User: How can a nanobody grip a mostly helical surface that is rich in alanine and offers few charged side chains? My target is a DJ-1/PfpI domain-containing protein from Actinomycetes.

Target: MSLAQQKVVVLAYSGYQELDFWYPVLRGREEGATVHVVAAAAGAESILGYPVIPDTDAADLDPASVDVIIAPGVAPWDLPQPSGAQVALVTAVHAAGGRVASVGNGASVVAQAIGAQAERVVSADGTNDLAEFFATLRRGV

Starting nanobody: QVQLQESGGGLVQAGGSLRLSCAVSGIIVSKFNMYWYRQAPGKQRELVAIIVVDDYIYYADSAKGRFTISRDNTKNTVYLQMDNLKPEDTAVYYCNAILGTVDYWGQGTQVTVSS

A model of the two together, with the target as the first chain:
């Protein structure tokens, strides 16, 4: 299975790890997925201070239409600080049958939203695993 | 240690109202995300409503405009007010809390809506 014509959501929260965030965004778009970035209305800044502006509010997404939602990691000395809307979106996408994915300590967002032992979860330990992570997303659940 | 106990279910006619309660012990409800799910016979469990620690509230489409989630910190209890009930709302309703990596579920309360 490929990501072509799928809807992918990638969360952004301040401190996001540059590659954990941009790799799935860019690779998904290259494969023909519709990729939405969801952050707080003020946006988010990466570990390096580079801003990203969300293209869609969580409230405007139909969770049943989302095929994959991805929680990237932040700096290893921190933990992600997702907004309530971001957490609720992960829960709602999963409840509607979508897949949930995380990179690095982004796993804490997934655990917060759906628990540690939920079905249809894909995870990568960190940035060095991104190629295999993406290959797993392309193959499906 | 952590226990969730749902109550308030029952039989009600279409158009009626019920208020479900989830009495919680072992945690302070205002410190955690709290969830309502439901499961009808032969169907998958579906999300109904969420109240997040920062007071963000989410409703599934089936619940919007009819259901209200809330919590009462003095009673350590989460509520689901259900108005204008329909036969398709018939299900067992579950309260859920997620604490770090562990999730906790109540035993459920039956809601039956007759036409």
């Amino acid at each position: 299975m490929s990501l072509a014509q799928q809807k992918v959501v990638v969360l952004a929260y301040s401190g996001y790890q540059e590659l954990d965030f941009w790799y799935p965004v860019l690779r998904g778009r290259e494969e023909g997925a519709t990729v939405h970035v969801v952050a707080a209305a003020a946006g988010a800044e990466s570990i390096l201070g580079y801003p990203v502006i969300p293209d869609t509010d969580a409230a405007d997404l139909d969770p049943a239409s989302v095929d994959v939602i991805i929680a990237p990691g932040v700096a290893p000395w921190d933990l992600p600080q997702p907004s309530g809307a971001q957490v609720a979106l992960v829960t709602a996408v999963h409840a509607a049958g979508g897949r949930v994915a995380s990179v690095g300590n982004g796993a804490s967002v997934v655990a917060q939203a759906i628990g540690a032992q939920a079905e249809r979860v894909v995870s990568a330990d960190g940035t060095n695993d991104l190629a295999e992570f993406f290959a797993t997303l392309r193959r499906g659940v | 240690q952590v226990q969730l106990q749902e109550s308030g279910g029952g039989l009600v006619q279409a158009g009626g109202s019920l208020r479900l309660s989830c009495a919680v012990s072992g945690i302070i409800v205002s410190k955690f995300n709290m969830y309502w799910y439901r499961q009808a016979p032969g169907k998958q469990r579906e999300l109904v409503a969420i109240i997040v620690v920062d007071d963000y509230i989410y409703y599934a489409d089936s619940a919007k405009g009819r259901f209200t989630i809330s919590r009462d910190n003095t009673k350590n209890t989460v509520y689901l007010q259900m108005d204008n009930l329909k036969p398709e709302d018939t299900a067992v309703y579950y309260c859920n809390a997620i604490l770090g990596t562990v999730d906790y579920w109540g035993q459920g309360t039956q809601v039956t809506v007759s036409s």

Expert: Such a surface offers mainly small nonpolar groups and backbone atoms. In the starting model, the binder's I50, V52, Y56 and Y58 in CDR2, with framework L47, lie along the target helix from G84 to A95. Binder D54 and Y35 hydrogen-bond to the backbone of target G84 and Q112, respectively, while CDR3 meets target I114 to A116.

Numbering is sequential along each chain, not by an antibody scheme, and the parent is the best design so far. Every structure and outcome here is a computed view of the interface, not a laboratory measurement.

User: Is D54N tolerated without loss of affinity?

Expert: No, predicted affinity falls sharply. D54 bonds to the backbone of target G84, whereas the new design has no reliable placement. G84 begins a helix, where exposed NH groups favor negative charge, so losing that charge may be the cause.

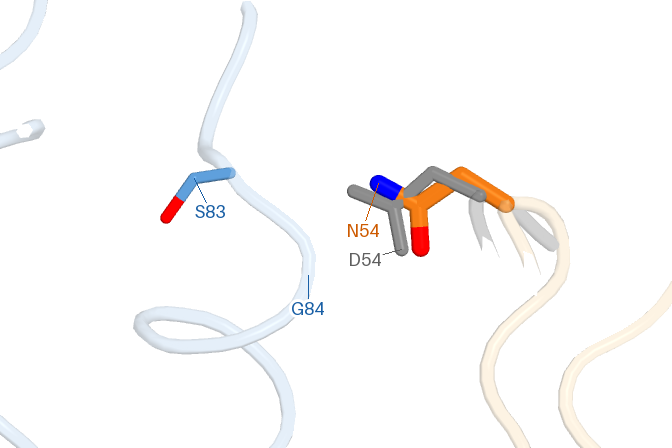
D54N near target S83 and G84, with the old side chain gray, the new one orange and target residues blue. Each close-up shows one of several predicted models, with close polar atoms joined by dashes; the discussion ignores those that don't recur across predictions.

User: Following I50F, how does the binder compare with the parent?

Expert: It is predicted to bind far worse. I50 rests against target A88 and T91, and with phenylalanine no convincing complex emerges. The ring is probably too bulky to fit against the helix.

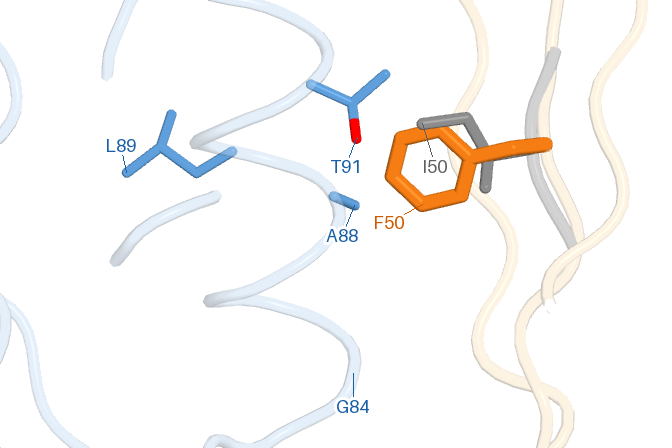
I50F overlaid on the parent's pose, with target G84, A88, L89 and T91.

User: Would I98E strengthen the grip?

Expert: No, it greatly weakens the modelled grip. I98 in CDR3 covers target I114 and G115, and glutamate leaves the binding position uncertain. Burying a carboxylate on that nonpolar patch is likely costly.

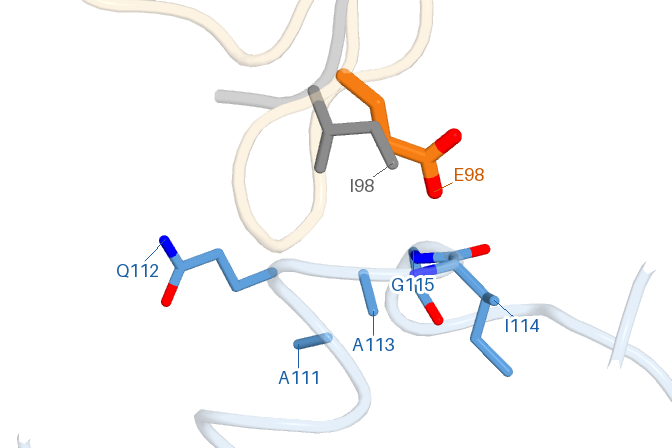
I98E beside target A111 to G115.

User: What would you expect from D54E?

Expert: Expect stronger binding, probably. The longer side chain keeps the charge but loses the bond to target G84 and makes no consistent contact. The binder shifts: its N33 now touches and hydrogen-bonds to G84, and its Y56 trades target G84 for A58. Binder Y35 loses its bond to Q112, and L47 leaves target A92. The gain may come from this repositioning, and the design becomes the parent.

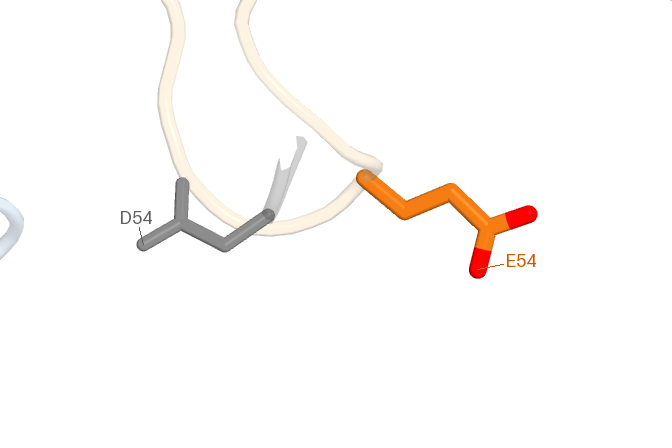
D54E, with the old binder overlaid on the new pose and no target residue near enough to draw.

User: Does the V52A design still hold on as well as before?

Expert: Yes, and even better in the prediction. V52 presses on target G84, while alanine only grazes G84, A85 and A88. Binder E54 now reaches G84 and hydrogen-bonds to the backbone of both G84 and A85. Trimming the side chain plausibly lets the carboxylate approach the helix end. V52A is carried forward.

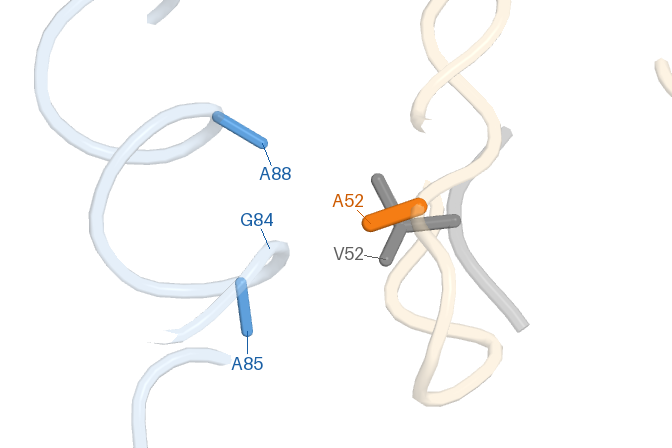
V52A facing target G84, A85 and A88.

User: Is Y35H+E54D+G100L tolerated without loss of affinity?

Expert: Yes, and predicted affinity even improves. In CDR1, H35 only brushes target T91, which tyrosine rests against. D54 keeps the backbone bonds and sits against target G84 and A85 instead of S83 and G84. In CDR3, L100 has no lasting contact, where glycine skims target Q112. Elsewhere, binder L47, A52 and I98 gain contact with target A92, G84 and I114, respectively.

The fit may be closer overall, but no single edit can take the credit. All three enter the parent.

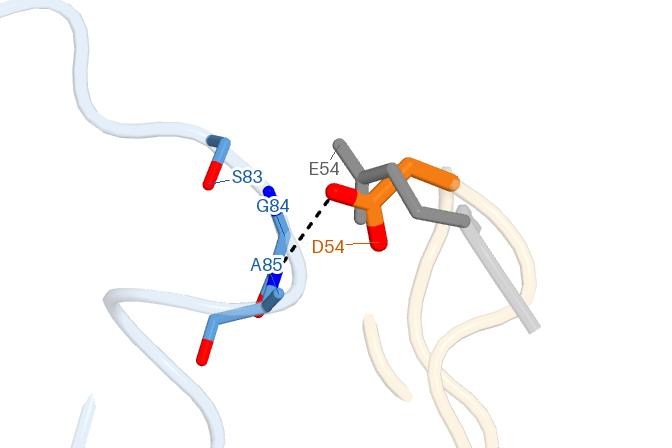
E54D beside target S83, G84 and A85.

User: Following D103P, how does binding compare?

Expert: It is predicted to be comparable, so the parent stays. D103 in CDR3 scarcely reaches target G115, and proline makes no stable contact, suggesting there is little to lose here.

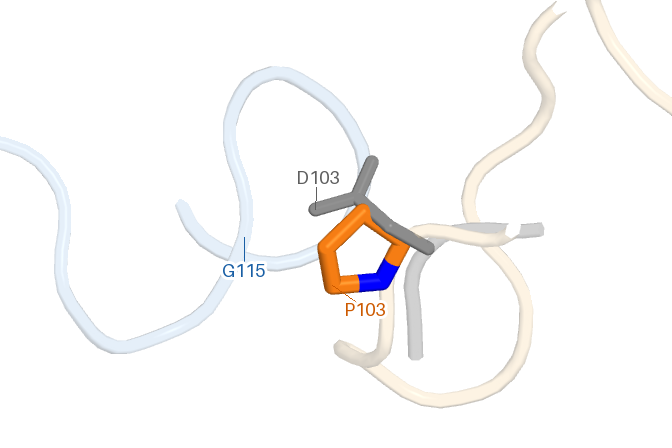
D103P near target G115.

User: Would D54S strengthen the grip?

Expert: No, the computed grip is far weaker. D54 bonds to the backbone of target G84 and A85, while the serine design cannot be placed reliably. Serine can hydrogen-bond, but it is short and, like asparagine, neutral, which again points to charge.

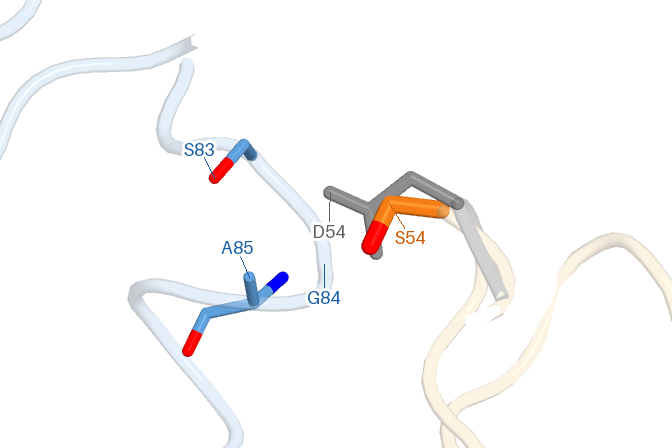
D54S overlaid on the parent's pose, with target S83, G84 and A85.

User: What would you expect from H35Y+D54V+Y56L?

Expert: Expect much weaker binding. The edits replace H35's light touch on target T91, the carboxylate at target G84 and A85, and the ring spanning target A58, A59, A85 and A88. No clear binding mode remains. Losing D54 is a likely contributor, but the effects cannot be separated.

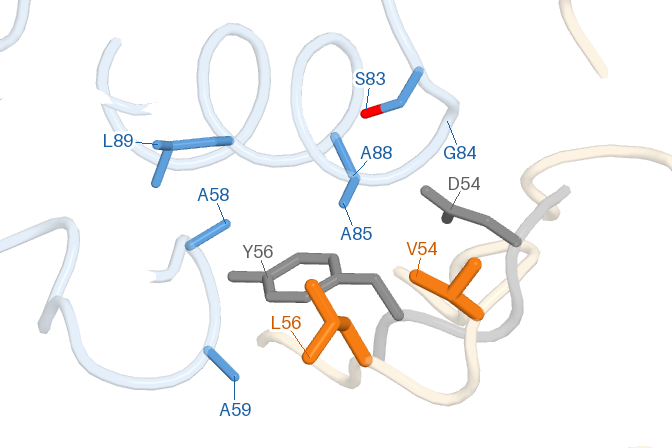
Y56L and D54V near target A58, A59, G84, A85 and A88.

User: Does the Y56F design hold on as well as the parent?

Expert: Yes, about as well in the model. Phenylalanine covers the same target alanines, A58, A59, A85 and A88, so the hydroxyl appears dispensable. With no clear gain, the parent keeps tyrosine.

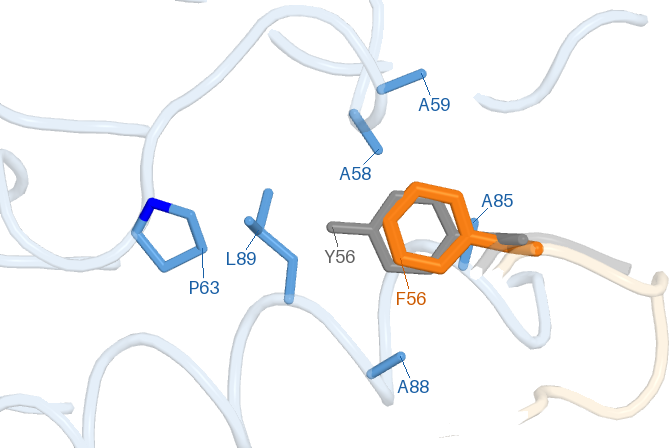
Y56F among target A58, A59, A85 and A88.

User: Is Y56K tolerated?

Expert: No, much of the predicted affinity is lost. With lysine replacing the ring on that alanine patch, the binder finds no dependable position. A flexible, charged chain is probably a poor cover for methyl groups that suit either aromatic residue.

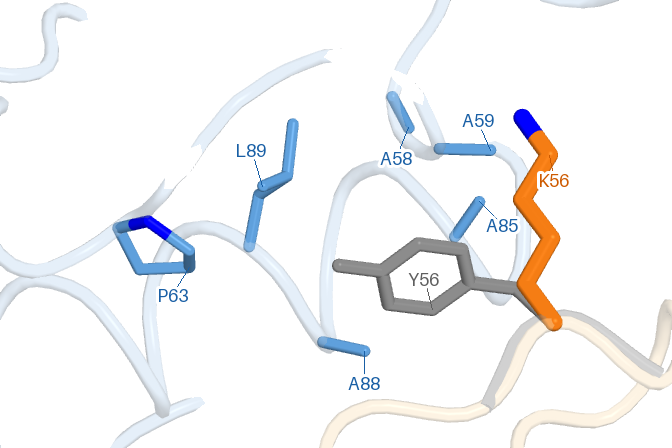
Y56K overlaid on the parent's pose, near target A58, A59, A85 and A88.

User: Following T101Y, how does the binder compare?

Expert: It is expected to bind comparably, and the parent is unchanged. Both side chains at this CDR3 position lie against target A111, so the extra bulk apparently adds little.

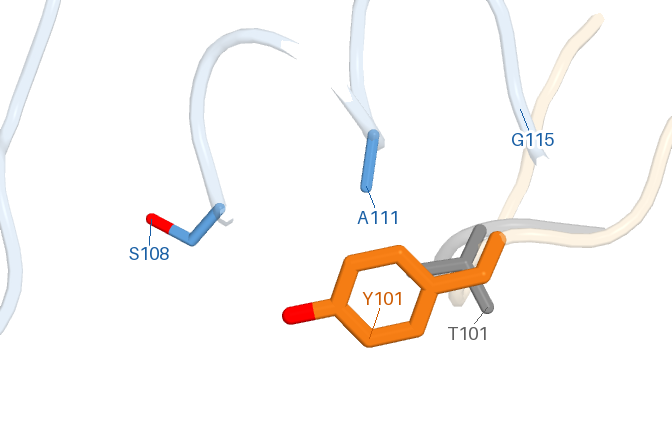
T101Y with target S108, A111 and G115.

User: Would I50D+A52Q+D54N tighten the grip?

Expert: No, predicted binding is far weaker. In the parent, these positions meet target G84, A85, A88 and T91, but the new design has no trustworthy pose. D50 puts charge on a largely nonpolar contact, Q52 adds bulk where trimming helps, and N54 removes the charge at the helix end. Any of these could contribute.

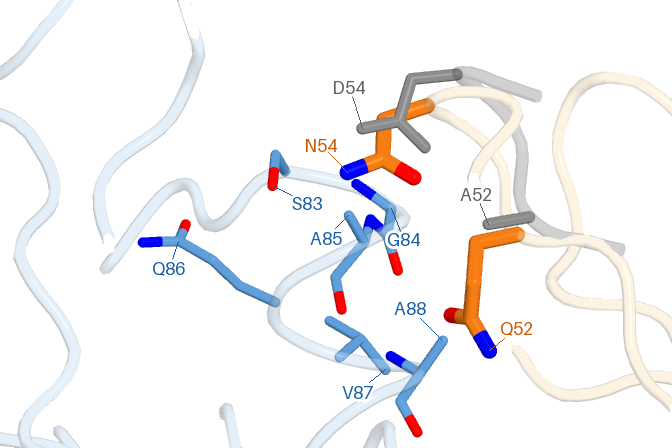
D54N and A52Q overlaid on the parent's pose, along target S83 to A88.

User: What would you expect from I98P?

Expert: Expect weaker binding, likely. Proline contacts target A113 and I114 instead of I114 and G115. Binder L47 gains target T91 and Y56 gains G84, but binder N33 loses its bond to G84, and D54 loses its packing on G84 and its bond to A85. The CDR3 edit seems to nudge the whole binder, loosening its hold on the helix end.

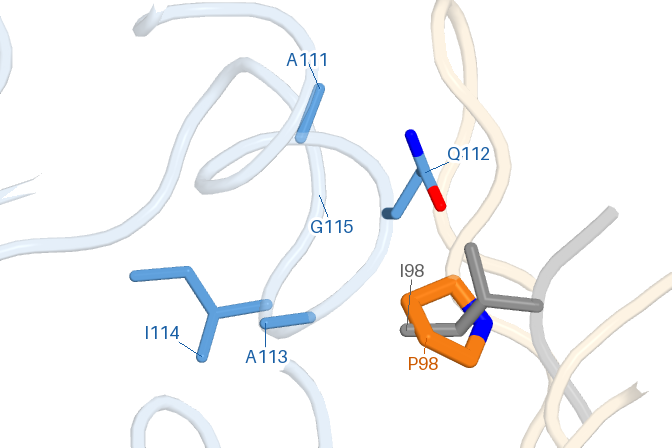
I98P beside target A111 to G115.

User: Does I28T+K31D+T101Y hold on as well as before?

Expert: Yes, about as well by prediction, so the parent stands. CDR1 positions 28 and 31 have no persistent target contact before or after, and Y101 meets target A111 as threonine does.

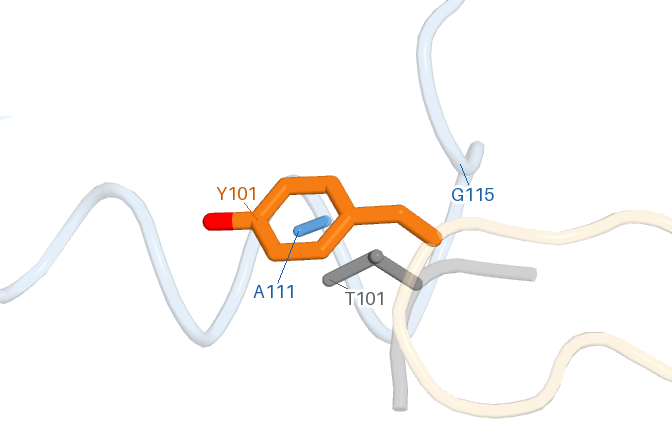
T101Y near target A111 and G115.

User: Which design is best overall?

Expert: The one carrying Y35H+V52A+G100L, with position 54 back to aspartate. It is predicted to bind far better than the start, and its interface is modelled with confidence.

Its sequence: QVQLQESGGGLVQAGGSLRLSCAVSGIIVSKFNMHWYRQAPGKQRELVAIIAVDDYIYYADSAKGRFTISRDNTKNTVYLQMDNLKPEDTAVYYCNAILLTVDYWGQGTQVTVSS

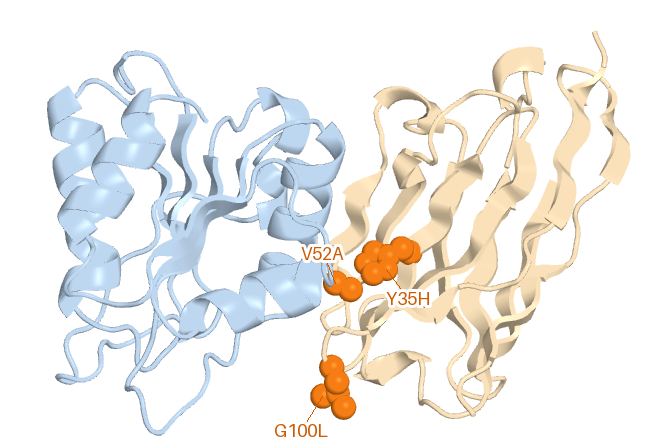
The final complex, with the target pale blue, the binder pale orange and side chains that differ from the start as orange spheres.

User: What does this target want from a binder?

Expert: The predictions favor a carboxylate at binder position 54, facing the backbone of target G84 and A85, with a small alanine at 52 and a supporting hydrogen bond from binder N33.

Around that, they favor fitted nonpolar contacts: isoleucine at 50 on target A88 and T91, tyrosine or phenylalanine at 56 over the alanine patch, and isoleucine at 98 on target I114 and G115. Binder L47 and Y58 also line the interface, though no edit tests them. Positions 28, 31, 101 and 103 accept the edits tried without clear gain.

The predictions argue against a neutral residue at 54, a bulky ring at 50, lysine at 56, and glutamate or proline at 98.